User: The target is a cupin from Streptomycetaceae: MTTTPIEAVDLFSSALHIHPDGDVRATGRRMTGGDAGAWQIATFHVESDAEVHADHWEMHPEAEEAVCCLAGGVRLFLRPVEPSEAGEPGEAESMVRLTAGTAAIVPRGRWHRLELDAPSDLMSITLRTGTRLEPRTEAG

The starting design is a 71-residue minibinder: SLKKQALIILDYVKKNPKASFGVVDAFENLIAEGGKEEIAKLPKKDIEKFIEFFKKNGLDDLAEIVEKLLQ

Where do they meet?

Advisor: All structures and binding outcomes here are computed, not measured. The binder's second helix lies against target residues Arg29 to Thr32, Phe44, and Arg128 to Leu133. Its first helix and the following loop reach target Glu51, His53, His56 and Arg132 to Pro135. Each variant is compared with its parent, the best binder so far.

User: Would Glu33 to Tyr make the complex more or less stable?

Advisor: About equally stable, as predicted. This second-helix residue trades a salt bridge with target Arg132 for packing against target Thr129, apparently an even exchange. The parent stays.

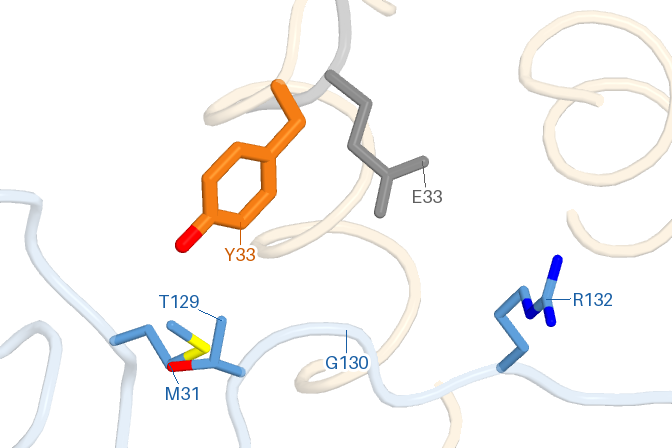
Glu33 to Tyr, with the old side chain gray, the new one orange, and target residues, including Thr129 and Arg132, blue. In every panel, a dashed line is a polar contact in that particular model; the text counts only contacts that most of the models share.

User: Does Phe21 to Asn with Asn29 to Asp compromise binding?

Advisor: Yes, predicted binding falls, and no reliable pose emerges. In the parent's second helix, Phe21 rests against target Arg29, Met31 and Phe44, while Asn29 hydrogen-bonds to the backbone of target Arg128 and Gly130. Either substitution could be responsible, and neither is kept.

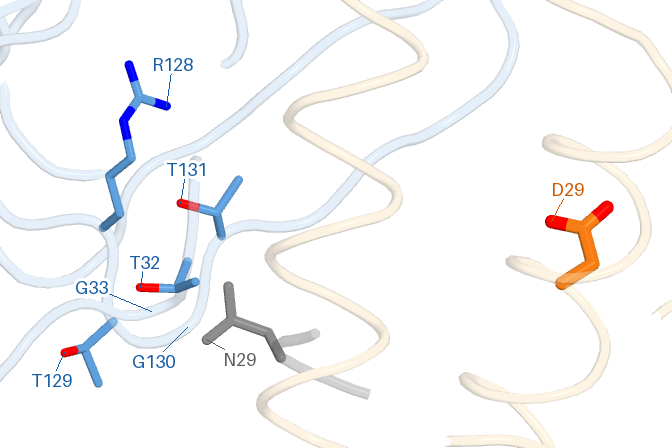
Asn29 to Asp, overlaid on the parent's pose, near target Arg128 to Thr131.

User: Does the Asn29 to Ser variant bind less or more avidly?

Advisor: More avidly in the prediction, so it becomes the parent. Ser29 keeps the backbone hydrogen bonds and adds one to target Thr131. Its small hydroxyl side chain probably fits this loop more closely. Binder Asp25 meanwhile loses its hydrogen bond to target Thr131 and its packing against Arg128.

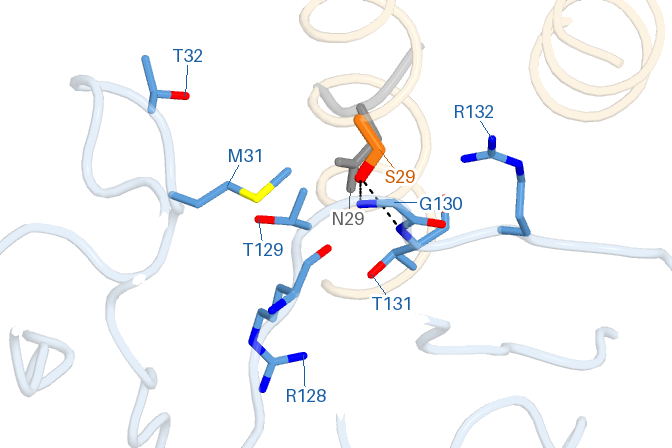
Asn29 to Ser beside target Arg128, Gly130 and Thr131.

User: Does Ala26 to Leu with Ser29 to Thr improve binding?

Advisor: No, predicted binding declines sharply, leaving the placement uncertain. The parent's Ala26 only grazes target Thr131 and Leu133, a helical turn from Ser29. Both substitutions add bulk and may crowd the target, but their effects cannot be separated.

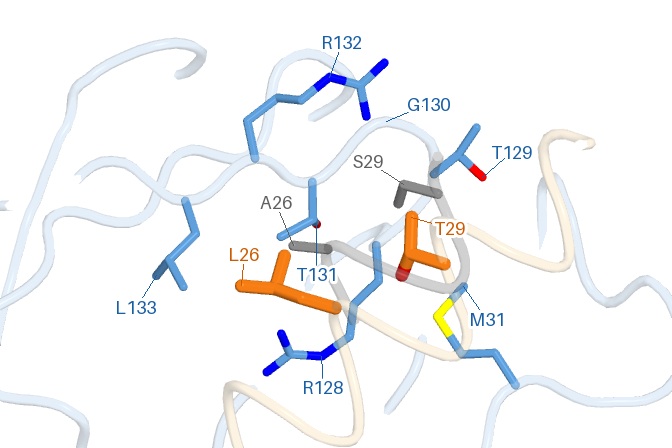
Ala26 to Leu and Ser29 to Thr near target Gly130, Thr131 and Leu133.

User: Is Phe21 to Gln an improvement or a regression?

Advisor: A large predicted regression, with no dependable pose. The parent's ring lies against target Arg29 and Phe44, and this binder seems to rely on that aromatic packing.

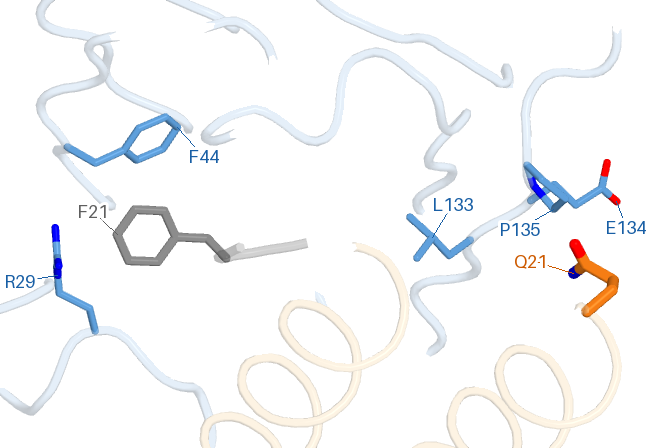
Phe21 to Gln, overlaid on the parent's pose, near target Arg29 and Phe44.

User: Does Phe21 to Ser strengthen or weaken the complex?

Advisor: It greatly weakens the modelled complex, which has no convincing arrangement. Serine is probably too small to replace the ring against target Arg29 and Phe44. Phe21 stays.

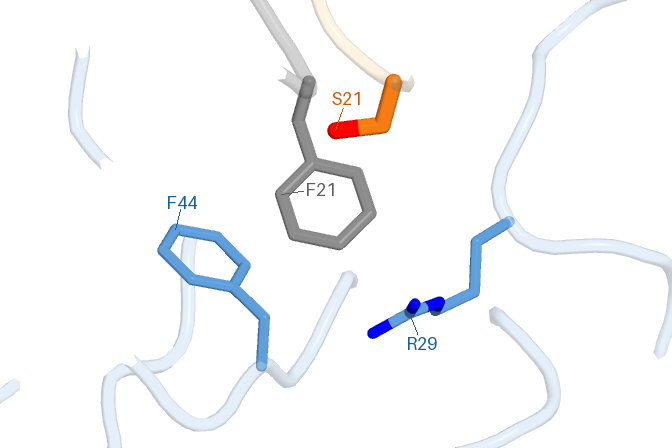
Phe21 to Ser, overlaid on the parent's pose, beside target Arg29 and Phe44.

User: Would Ser29 to Leu make the complex more or less stable?

Advisor: Far less stable, by prediction, and the pose is uncertain. Leucine's side chain cannot hydrogen-bond to the backbone of target Arg128, Gly130 and Thr131, and may be too bulky there.

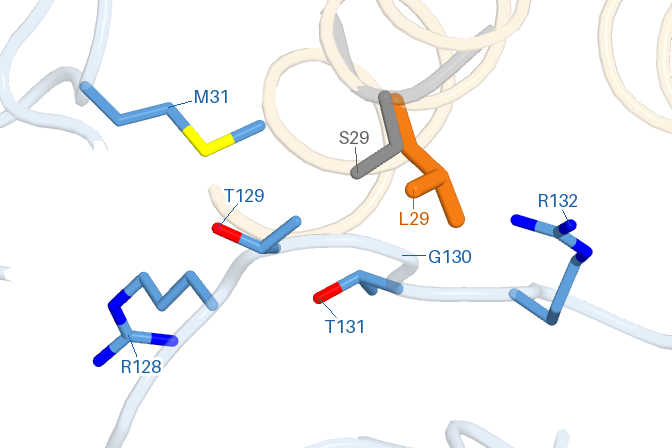
Ser29 to Leu, overlaid on the parent's pose, near target Arg128 to Arg132.

User: Does Ser29 to Asp compromise binding?

Advisor: Yes, severely in the prediction, with no trustworthy pose. Serine and asparagine can both donate hydrogen bonds to the target loop's backbone. Aspartate cannot, and its charge may face carbonyl oxygens. Ser29 stays.

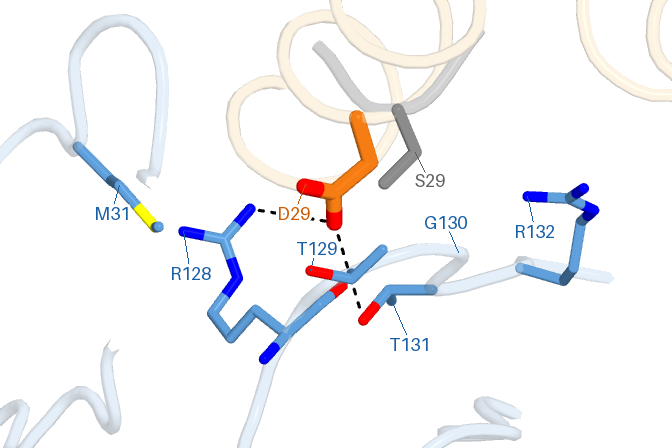
Ser29 to Asp beside target Arg128, Gly130 and Thr131.

User: Does the Ala26 to Gln variant bind less or more avidly?

Advisor: Much less avidly, as modelled, and it cannot be placed reliably. Alanine's light contact with target Thr131 and Leu133 may mark a tight spot with no room for a longer side chain.

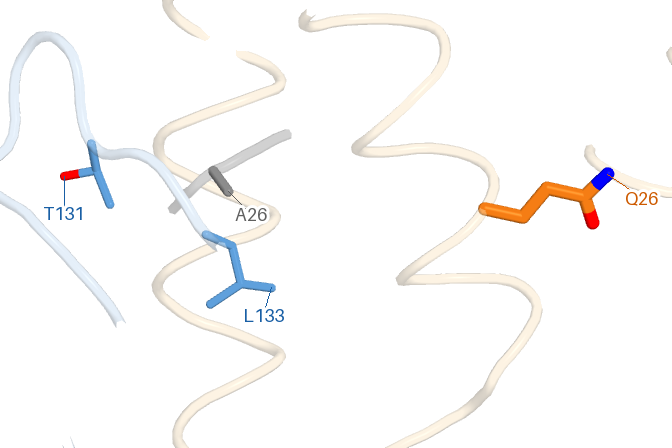
Ala26 to Gln, overlaid on the parent's pose, near target Thr131 and Leu133.

User: Does Phe21 to Glu with Asp61 to Leu improve binding?

Advisor: No, computed binding declines steeply, with no clear pose. The pair removes both the ring against target Arg29 and Phe44 and the fifth helix's salt bridge to target Arg30. Either loss could matter, and the parent stays.

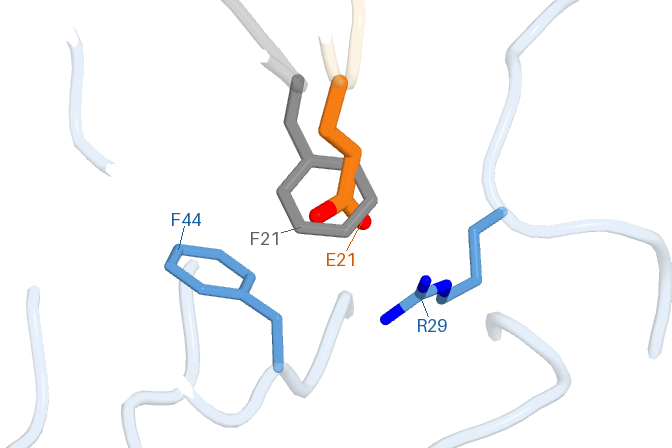
Phe21 to Glu, overlaid on the parent's pose, near target Arg29 and Phe44.

User: Is Asp25 to Trp an improvement or a regression?

Advisor: A predicted improvement, and the new parent. Asp25, on the second helix, forms a salt bridge with target Arg128 but sits near the like charge of target Glu58. Trp25 packs against target Ala42, Phe44, Arg128 and Thr131. Broader packing and relief from repulsion probably outweigh losing the salt bridge, Ser29's hydrogen bond to target Arg128, and the contacts of binder Val24 and Leu59 with target Arg30.

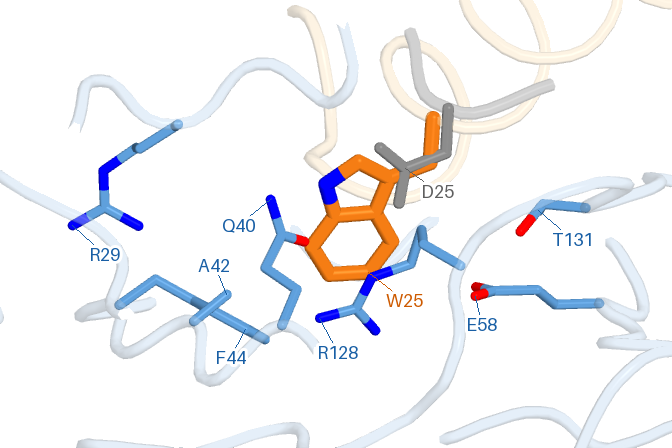
Asp25 to Trp among target Ala42, Phe44, Glu58 and Arg128.

User: Does Lys49 to Arg strengthen or weaken the complex?

Advisor: It is predicted to do neither. This fourth-helix position makes no lasting target contact with either side chain, so Lys49 stays.

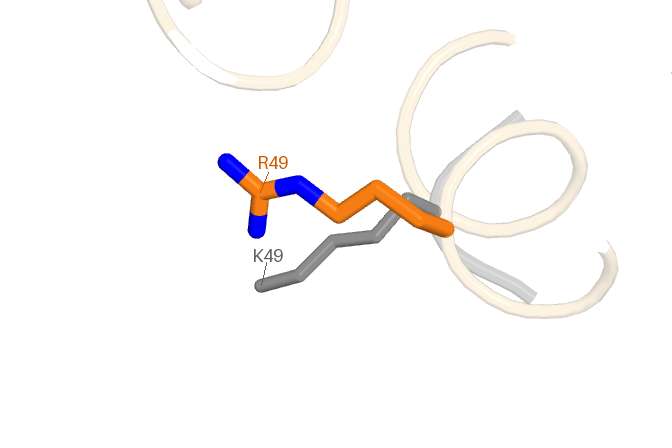
Lys49 to Arg, with no target residue close enough to draw.

User: Would Gln5 to Arg with Phe21 to Tyr make the complex more or less stable?

Advisor: About equally stable in the prediction, so the parent stays. Tyr21 preserves the packing against target Arg29 and Phe44. In the first helix, Arg5 still touches target Arg132 but brings a like charge and loses glutamine's hydrogen bond to the target Leu133 backbone. Binder Ile8 and Ala26 also lose contact with that leucine, and binder Glu28 its salt bridge to target Arg30. The contacts don't explain why this costs so little.

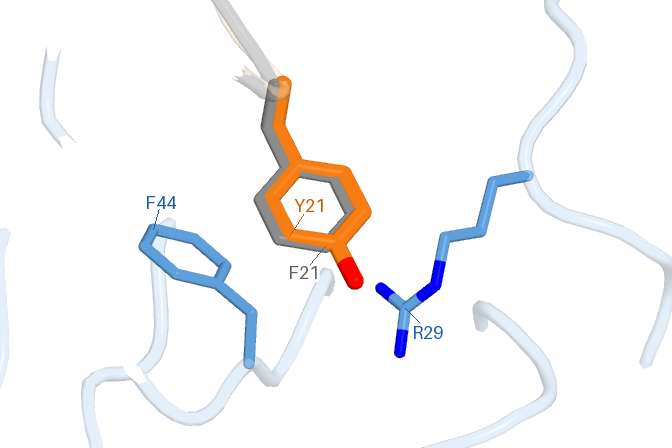
Phe21 to Tyr beside target Arg29 and Phe44.

User: Does Phe21 to Gln with Ala32 to Leu compromise binding?

Advisor: No, it's a predicted improvement, and both carry forward. Gln21 hydrogen-bonds to target Arg29 and still touches Phe44. Further along the second helix, Leu32 reaches target Met31, Thr32 and Ala36, where alanine has no steady contact. Binder Trp25 gains contact with target Ser124, while binder Glu28 loses its salt bridge to target Arg30.

Gln21 alone is strongly disfavored in an earlier parent, so packing from Trp25, Leu32 or both may now make the ring dispensable. Neither new substitution can take the credit alone.

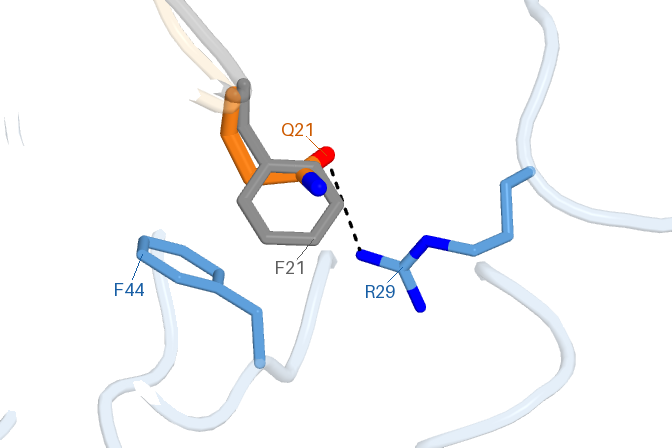
Phe21 to Gln beside target Arg29 and Phe44.

User: With Val24 to Gln and Trp25 to Glu, does the variant bind less or more avidly?

Advisor: Far less avidly, by prediction, with no reliable pose. The parent's Val24 only brushes target Arg30, whereas Trp25 covers a broad patch. Losing tryptophan is the likelier cause, though the pair cannot establish that.

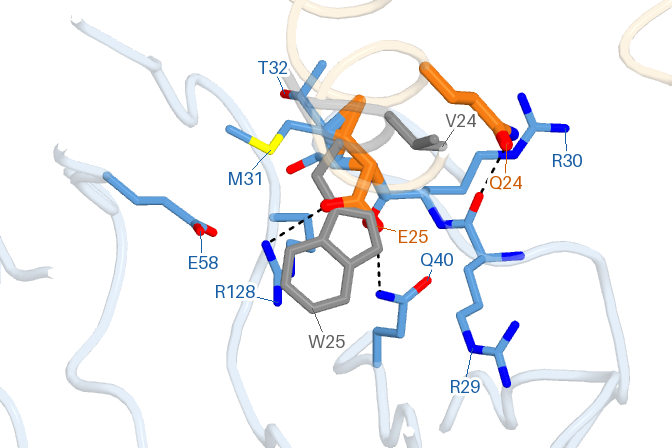
Val24 to Gln and Trp25 to Glu near target Arg30, Glu58 and Arg128.

User: Does Gln5 to Lys improve binding?

Advisor: No, predicted binding declines greatly, and the binder sits differently. Gln5 lies against target Arg132 and hydrogen-bonds to the Leu133 backbone, while Lys5 holds no steady contact. The lost bond and added charge may contribute, but arginine shares both and is tolerated alongside Tyr21 in an earlier parent, so that explanation is incomplete.

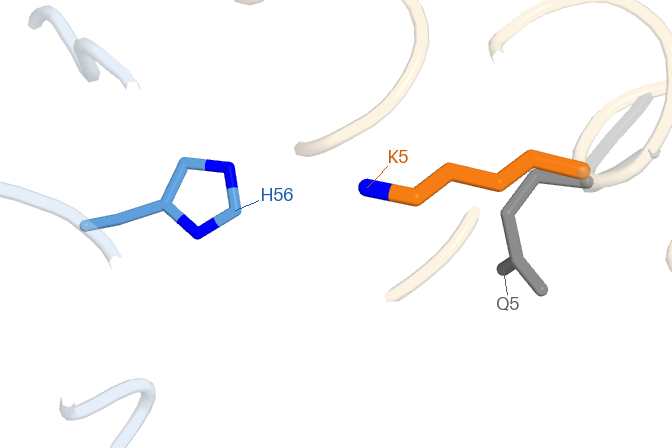
Gln5 to Lys near target His56, with the parent overlaid on the new pose.

User: Is Trp25 to Glu alone an improvement or a regression?

Advisor: A large predicted regression, with an uncertain pose even though Val24 is intact. Glutamate removes the ring against target Ala42, Phe44, Ser124, Arg128 and Thr131, and may repel target Glu58. Earlier parents manage with Asp25, perhaps because it is shorter or because they still have Phe21.

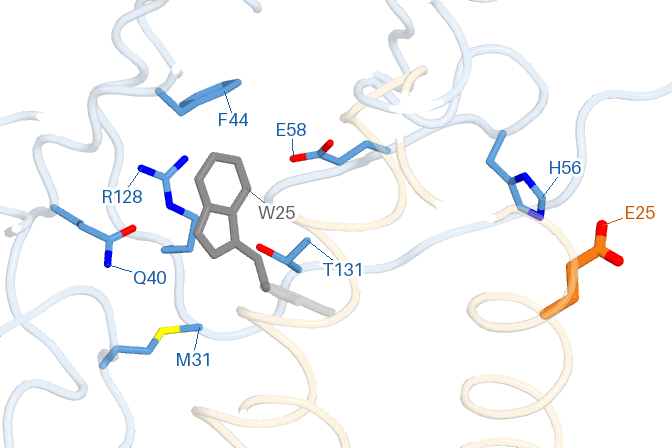
Trp25 to Glu, overlaid on the parent's pose, near target Phe44, Glu58 and Arg128.

User: Which design is best overall?

Advisor: The one carrying Phe21 to Gln, Asp25 to Trp, Asn29 to Ser and Ala32 to Leu. It is predicted to bind far better than the start, with a confidently modelled interface: SLKKQALIILDYVKKNPKASQGVVWAFESLILEGGKEEIAKLPKKDIEKFIEFFKKNGLDDLAEIVEKLLQ

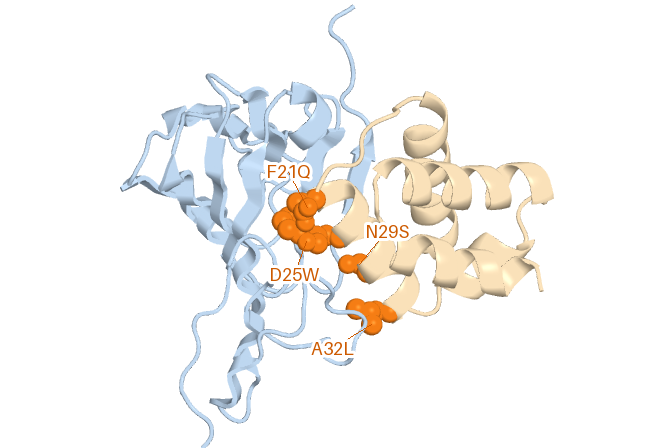
The final complex, with the target pale blue, the binder pale orange and the substituted side chains as orange spheres.

User: What does this target want from a binder?

Advisor: The predictions favor a second helix that combines large packing residues with small ones at close approaches. That means tryptophan at binder position 25 against target Ala42 and Phe44, alanine at 26, and a small hydrogen-bond donor, serine, at 29 for the target's Arg128 to Thr131 backbone. Binder position 21 suits an aromatic ring, or glutamine when Trp25 and the hydrophobic Leu32 accompany it.

Around this core, the best design retains Gln5 against the target Leu133 backbone, plus salt bridges from binder Lys18, Glu33 and Asp61 to target Glu51, Arg132 and Arg30, although Glu33 appears replaceable.

The predictions disfavor longer side chains at binder position 26, leucine or aspartate at 29, glutamate at 25, lysine at 5, and removing the ring at 21 without added packing elsewhere.